# Redesigning a nanobody against an Arachnia DUF4439 domain-containing protein

The target, a DUF4439 domain-containing protein from Arachnia, or possibly one domain of it: MSALSAAVTELSGAVSRQSDPWRAAALAQTSAWQGRLLATDPLVGGEPVFPEASPSPSVSQSSDPGVGLTAATQLVMDAATKALEEAQHQPMRLLHLSVLLAAKGLTNPDALPGEVTNEPYQYQDVADKTALGTALTHVWALLQALEKGLGLTPPKDPQHAVLLARHTELKDLRDRLIAMLGTDRPRQDGHYELPSITDAASLQAAQTVLELKLLDGLAGAVAAAGEKDWLNEALAQVPHVQALGGKLPAWPGWVHS

The starting nanobody: EVQLVESGGGLVQPGGSLRLSCAASGFLSSEVARIGWVRRAPGKGEELVARIGVYYRLTYYADSVKGRFTISADISKNTAYLQMNSLRVEDTAVYYCARFRGGSPSSADAYIWGQGTLVTVSS

The two are predicted to dock like this:
Amino acid sequence: MSALSAAVTELSGAVSRQSDPWRAAALAQTSAWQGRLLATDPLVGGEPVFPEASPSPSVSQSSDPGVGLTAATQLVMDAATKALEEAQHQPMRLLHLSVLLAAKGLTNPDALPGEVTNEPYQYQDVADKTALGTALTHVWALLQALEKGLGLTPPKDPQHAVLLARHTELKDLRDRLIAMLGTDRPRQDGHYELPSITDAASLQAAQTVLELKLLDGLAGAVAAAGEKDWLNEALAQVPHVQALGGKLPAWPGWVHS
Amino acid sequence: EVQLVESGGGLVQPGGSLRLSCAASGFLSSEVARIGWVRRAPGKGEELVARIGVYYRLTYYADSVKGRFTISADISKNTAYLQMNSLRVEDTAVYYCARFRGGSPSSADAYIWGQGTLVTVSS
């Protein structure tokens, strides 16, 4: 059993000892992780083949007081970080990164875990600059949404300053991505298809979708490029999703198309 | 270990104002924190009155209080406020500060509760 799979077992135990609706959602996620992580056991010789999903093992119910929830979550994050650093191919790096990001989401008890969706799949490695370009496209779409939101929000509304601060952060991220990409950057569209934004509620809904897409893009960039700065950006993206009421799925970063 | 300490209730005439405060003894500084008020009146169920997401200032108000009540948060003081203006007899209730999970504005998502503060609106 890998160090990460063992840490997930500890976290499942700590989660099972919780007593509210958060528990069921969190257990669904840790069970899904365990099913994939057991299939990636490095004791098999040669280069690991990307596993198909296994039937999720039953989560053992334990009265053992064990490691507390905060400590167990940190063990998963530490082990996932190490597994990410050791993985040689992008699907495996993204698998471990997804566990790291979703476990980061579990560190905030105010946020509900999301559903088990976007199952991991095998794909051929993508060029670093392609993955960074995808992340940049999501930054551009999110900037456009926030600019519309700022136009709808009176300057003296306290929300205006917070939206402007987020917009400033995203401009800084945009500039770093452009500097990395140079002439390889994708063409910026003059208009991105955005969810309808007409008031504060529709802005929140649109921003939630776009912040999740940016998380997916940053995760892809980390899997492709492996740079610590992009990992820190992906981890910092988690609370931005959750602050809007967004839910991290069990497999952040995986998209179907 | 997070405790919510409430203050600011009392007796007020119709048309008057009160300001409720809710101080958290732990951290309210999380970007994800959501805090608000649920009220209970005799013979009536719970009503989520107002809630604020502290980072993006995402507010919810019950239709019965829109335009009259304003919720705010001061992260540096770990305190949320409910300014209640143009009070009506129907606003008479015990008001509970609460911390919420999730994104849906529902009293069912409250998971940490204060002790409650009585607000009485009568002549």

Numbering runs sequentially along each chain, not by an antibody scheme. All structures were computed, so every effect on binding is a prediction rather than a measurement.

The site combined helices and loops. The binder's CDR2 lay against helical target residues, including P158, V162, Q207 and L244. CDR3 met target D20, W22 and the loop around D110, while CDR1 bridged that loop and the helix bearing P239 to A243. Each trial changed the best design so far, called the reference.

## Trial 1: Positions 55 and 101

Changing Y to R at position 55 and R to A at position 101 left the reference much the better predicted binder. In CDR2, R55 traded packing on target V162 for a salt bridge to E169 and a hydrogen bond to H240. In CDR3, A101 lost arginine's salt bridge to target D20, backbone bond to P109 and packing on W22, D110 and L112. Binder Y56 also lost its bond to target Q159. The losses at 101 looked costly, but neither change was isolated.

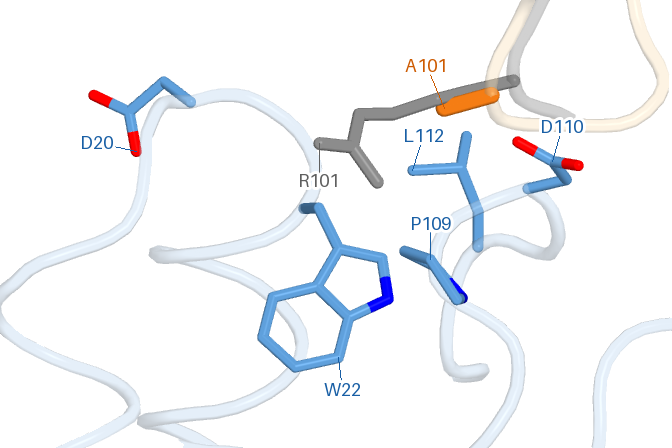
R to A at position 101, with the old side chain gray, the new one orange, and target D20, W22, P109, D110 and L112 blue. Only one of the repeated predictions is pictured each time, with dashes for its possible hydrogen bonds; some don't hold up in repeat predictions, and the text doesn't count them.

## Trial 2: Position 34

For R to Q at position 34, binding was expected to fall. This CDR1 arginine had hydrogen-bonded to the target backbone at D110 and Q242. Glutamine, probably too short to do so, only grazed D110 and G245, and binder Y56 lost its bond to target Q159.

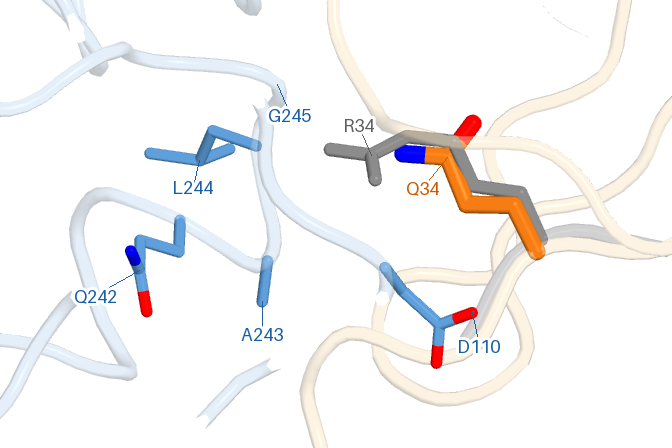
R to Q at position 34, beside target D110 and Q242 to G245.

## Trial 3: Position 34

With Y in place of R at position 34, the nanobody was a roughly equivalent predicted binder, and the reference stayed. Tyrosine found different backbone partners, target A243 and G245. Reaching the backbone with a hydrogen bond apparently mattered more than charge.

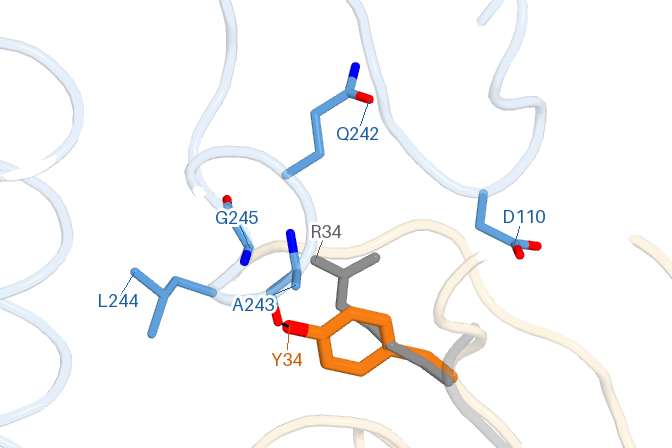
R to Y at position 34, beside target D110 and Q242 to G245.

## Trial 4: Position 55

Versus the reference, Y to F at position 55 was predicted to bind about equally well, and was not adopted. Phenylalanine still rested on target V162 and A243 and added H240, suggesting that the hydroxyl was dispensable.

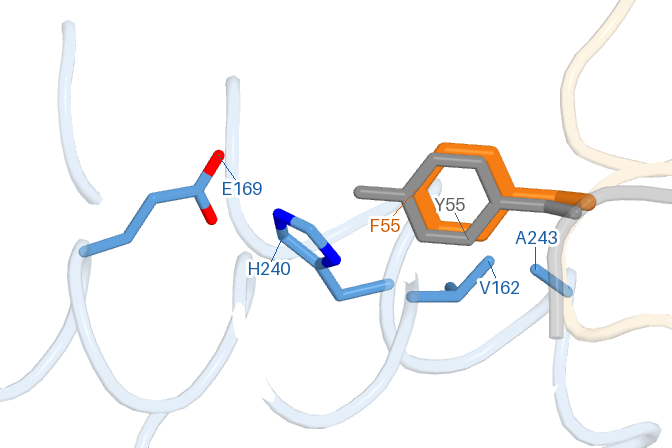
Y to F at position 55, with target V162, E169, H240 and A243.

## Trial 5: Positions 31 and 103

The binder bearing E to W at position 31 and G to A at position 103 was predicted to engage more tightly, and became the reference. In CDR1, glutamate had merely brushed target A243, whereas tryptophan lay against P239 and H240, whose rings offer surface for nonpolar packing. Position 103 in CDR3 stayed in marginal contact with target G245. The contacts pointed to W31, though the pairing left the credit uncertain.

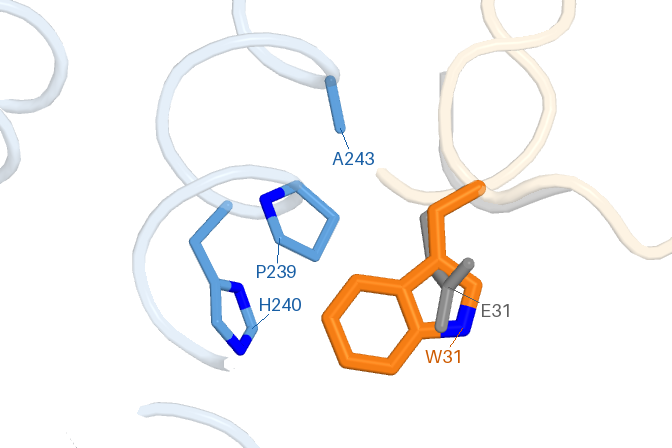
E to W at position 31, with target P239, H240 and A243.

## Trial 6: Position 104

Once S was changed to D at position 104, the modelled interaction weakened. Neither residue at this CDR3 position held a stable contact with the target, so the contacts did not explain the loss.

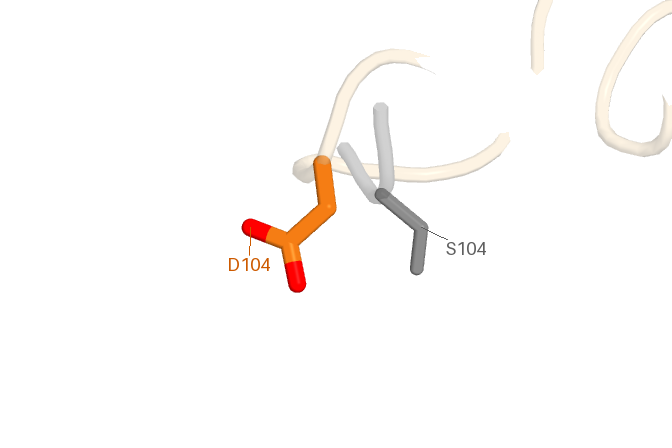
S to D at position 104, with no target residue close enough to draw.

## Trial 7: Position 99

Changing R to Y at position 99 left the reference far ahead in predicted binding. Tyrosine still leaned on target D110 but could not replace arginine's salt bridge, and nearby binder G102 lost its backbone bond to D110. The charge pair probably helped seat CDR3 on this loop.

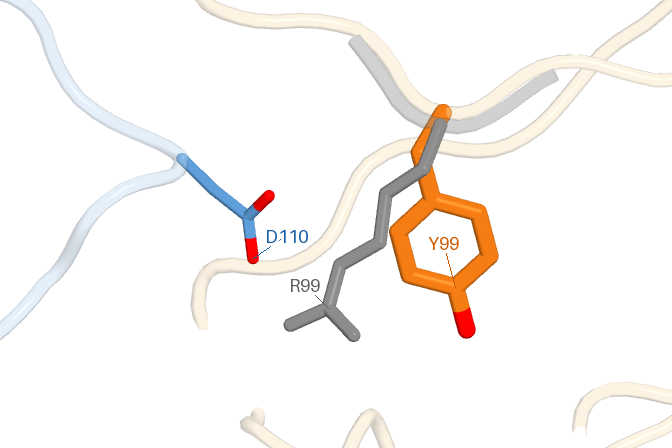
R to Y at position 99, beside target D110.

## Trial 8: Position 101

For R to W at position 101, binding was expected to fall sharply. Tryptophan kept the bond to target P109 and the packing on W22, D110 and L112, even adding P21 and A111. Elsewhere, however, binder Y56 and G102 lost hydrogen bonds to target Q207 and D110, and binder R57 left target P158. The rigid, uncharged ring may have suited this acidic neighbourhood poorly and shifted the binder.

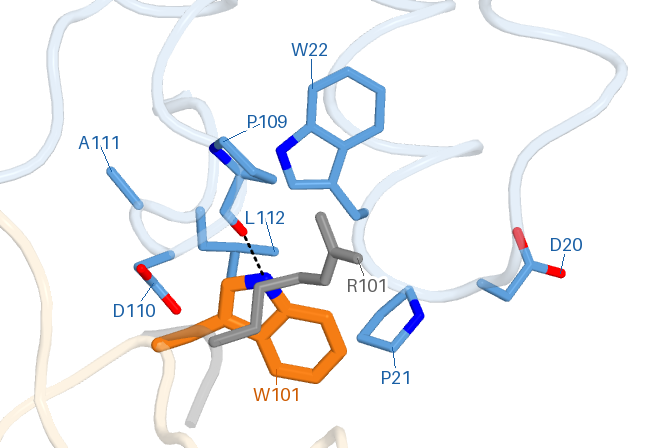
R to W at position 101, with target D20 to W22 and P109 to L112.

## Trial 9: Position 32

With V changed to G at position 32, the nanobody was an inferior predicted binder. This CDR1 valine had nestled against target N108, P239 and Q242, where glycine made only glancing contact. Neighbouring CDR1 residues gained contacts, but binder Y55 and Y56 both lost target H240. The rearrangement apparently could not replace valine's compact bulk.

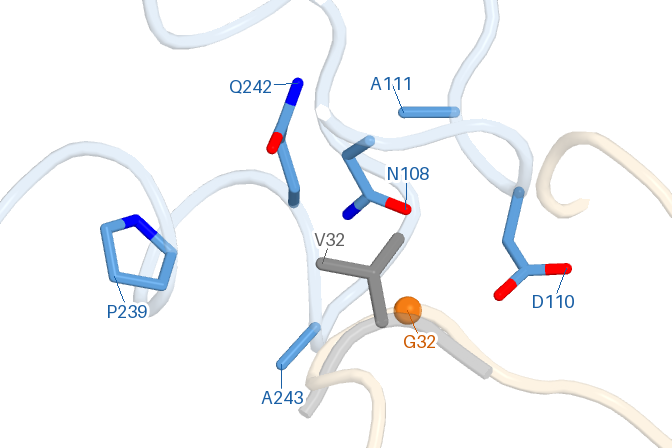
V to G at position 32, with target residues including N108, D110, P239 and Q242.

## Trial 10: Positions 31 and 57

Versus the reference, W to I at position 31 with R to G at position 57 was predicted to bind about as well, and the pair was not kept. Isoleucine retained target P239 and H240 and added A243, while glycine in CDR2 gave up arginine's packing on target P158 and Q159. A gain and a loss may have cancelled.

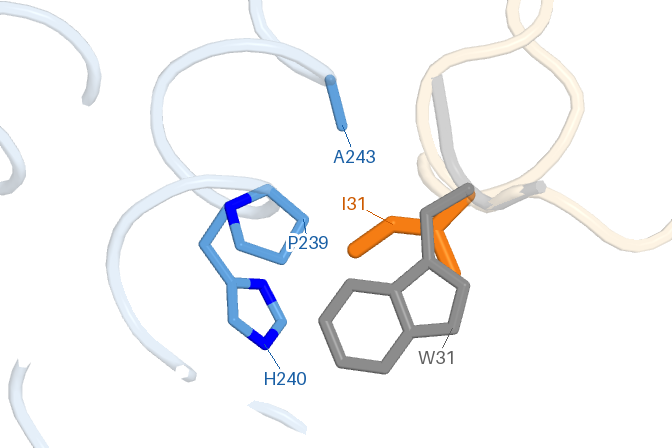
W to I at position 31, with target P239, H240 and A243.

## Trial 11: Position 31

The binder bearing W to I at position 31 alone was predicted to hold the target more tightly, and became the reference. Isoleucine again added target A243 to P239 and H240, suggesting that a smaller, branched hydrophobe fitted this helix better. By comparison, removing R57 had carried a cost in trial 10.

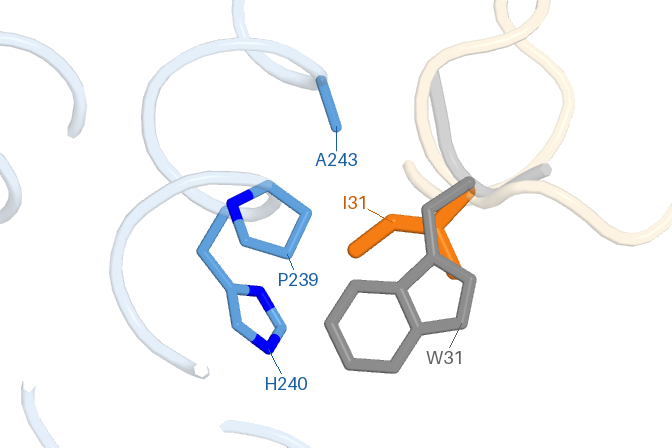
W to I at position 31, beside target P239, H240 and A243.

## Trial 12: Positions 55 and 57

Once Y to L at position 55 and R to G at position 57 were made, the modelled interaction was badly undermined. Leucine kept target V162 but exchanged H240 for A243, and glycine let go of P158. The disturbance spread: binder I31 lost target H240 and A243, and binder Y56 its hydrogen bond to H240.

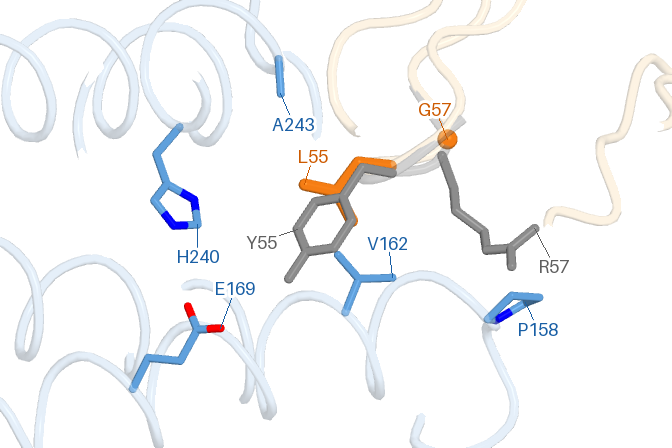
Y to L at position 55 and R to G at position 57, with target P158, V162, E169, H240 and A243.

## Trial 13: Position 55

Changing Y to L at position 55 alone left the reference the better predicted binder. Leucine met target A243 instead of V162 and H240, and binder I31 again lost H240 and A243. Since phenylalanine had been tolerated, the aromatic ring seemed important. The drop was milder than in trial 12, again arguing for R57.

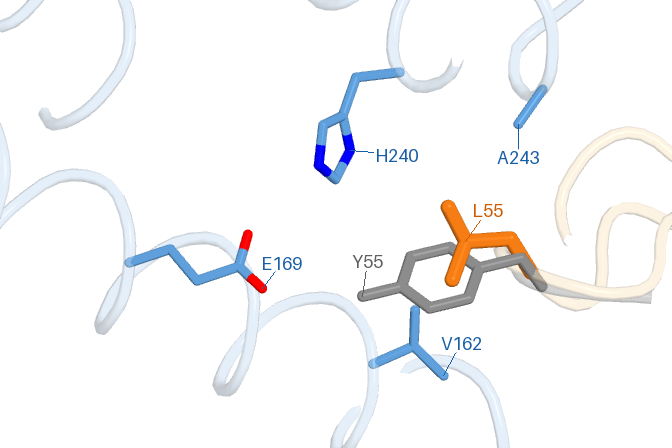
Y to L at position 55, with target V162, E169, H240 and A243.

## Trial 14: Position 109

For D to S at binder position 109, binding was expected to rise, and this became the reference. Neither residue at this CDR3 position made a lasting target contact. Removing negative charge from a loop facing target D20 and D110 might have helped, but the contacts offered no explanation.

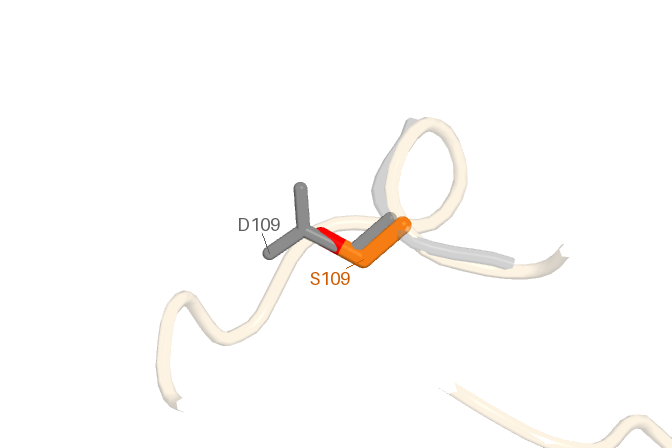
D to S at position 109, with no target residue close enough to draw.

## Trial 15: Position 31

With I changed back to W at position 31, the nanobody was a far inferior predicted binder. Tryptophan kept target P239 and H240 but lost A243, while packing on target D110 passed from binder R99 to Y111. The direction agreed with trial 11, though these modest shifts hardly explained the size.

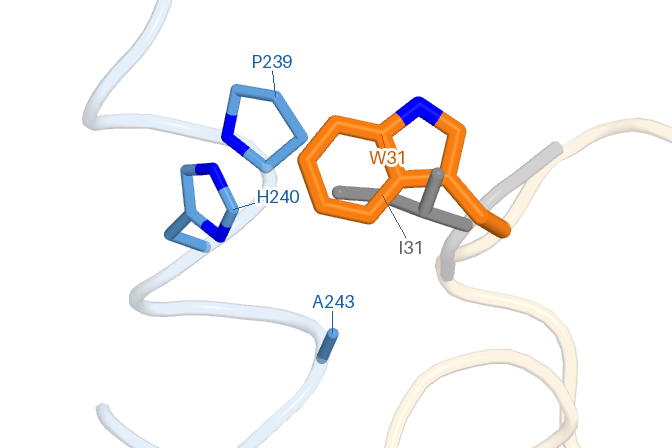
I to W at position 31, with target P239, H240 and A243.

## Trial 16: Positions 31 and 99

Versus the reference, I to L at position 31 with R to N at position 99 was predicted to bind far worse. The variant could not be placed reliably on the target, so its contacts were unknown. Losing the salt bridge to target D110 was a plausible cause, given trial 7, but leucine could also have contributed.

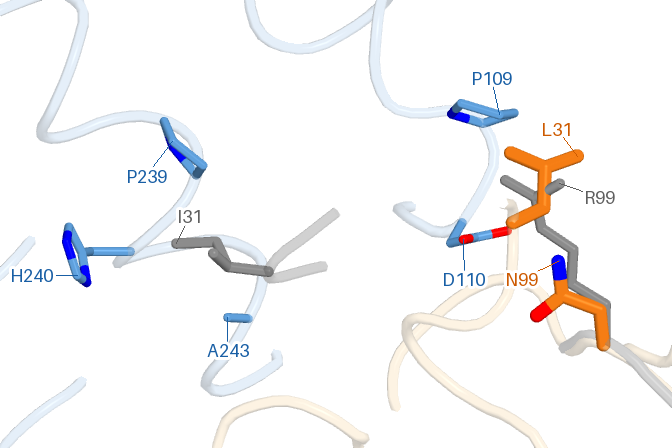
I to L at position 31 and R to N at position 99, laid onto the reference's pose, with target P109, D110, P239, H240 and A243.

## Trial 17: Position 33

The binder bearing A to S at position 33 was predicted to engage less tightly. Both residues at this CDR1 position only skimmed target D110, and binder Y111 gained packing there, so the contacts left the decline unexplained.

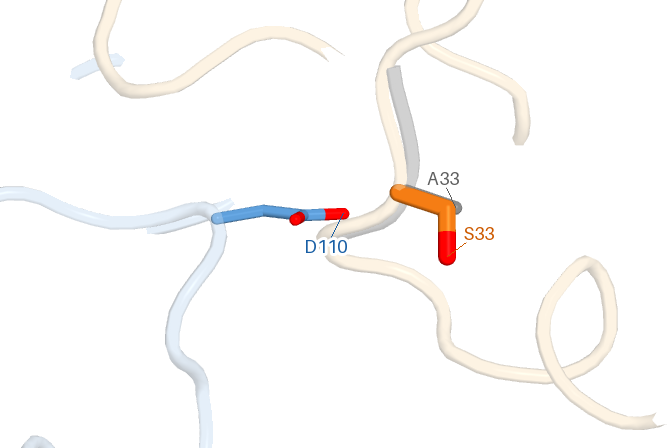
A to S at position 33, beside target D110.

## The final design and what the target wants

The best design came from trial 14: EVQLVESGGGLVQPGGSLRLSCAASGFLSSIVARIGWVRRAPGKGEELVARIGVYYRLTYYADSVKGRFTISADISKNTAYLQMNSLRVEDTAVYYCARFRGASPSSASAYIWGQGTLVTVSS

It carried E to I at position 31, G to A at position 103 and D to S at position 109. It was predicted to bind far better than the start, with a confidently modelled interface in which binder A103 now rested on target G245.

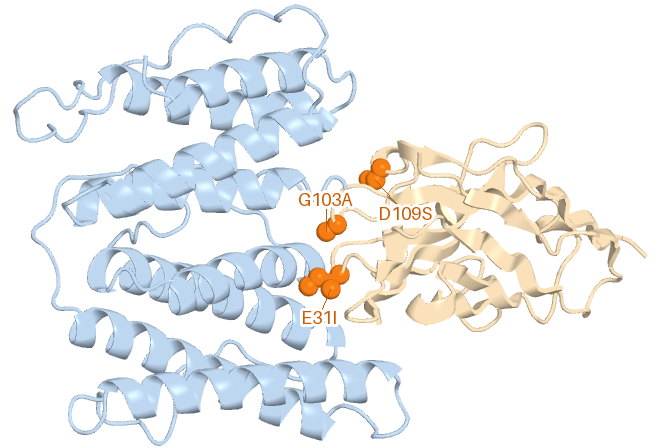
The final complex, with the target pale blue, the binder pale orange and side chains that differ from the start as orange spheres.

The predictions favor positive charge in CDR3: binder R99 paired with target D110, and binder R101 with target D20, supported by hydrogen bonds from binder G102 and Y111 to D110. In CDR1 they favor branched hydrophobes, I31 and V32, against the helix bearing target P239, and a hydrogen-bonding side chain at 34 long enough to reach the target backbone. In CDR2 they favor an aromatic ring at 55 and arginine over glycine at 57, alongside Y56 and L58, which contacted the helices but were never varied.

They argue against replacing either of those CDR3 arginines with an aromatic residue, putting aspartate at 104 or 109, or choosing tryptophan over isoleucine at 31. Glycine at 32, serine at 33 and leucine at 55 are likewise predicted to cost binding.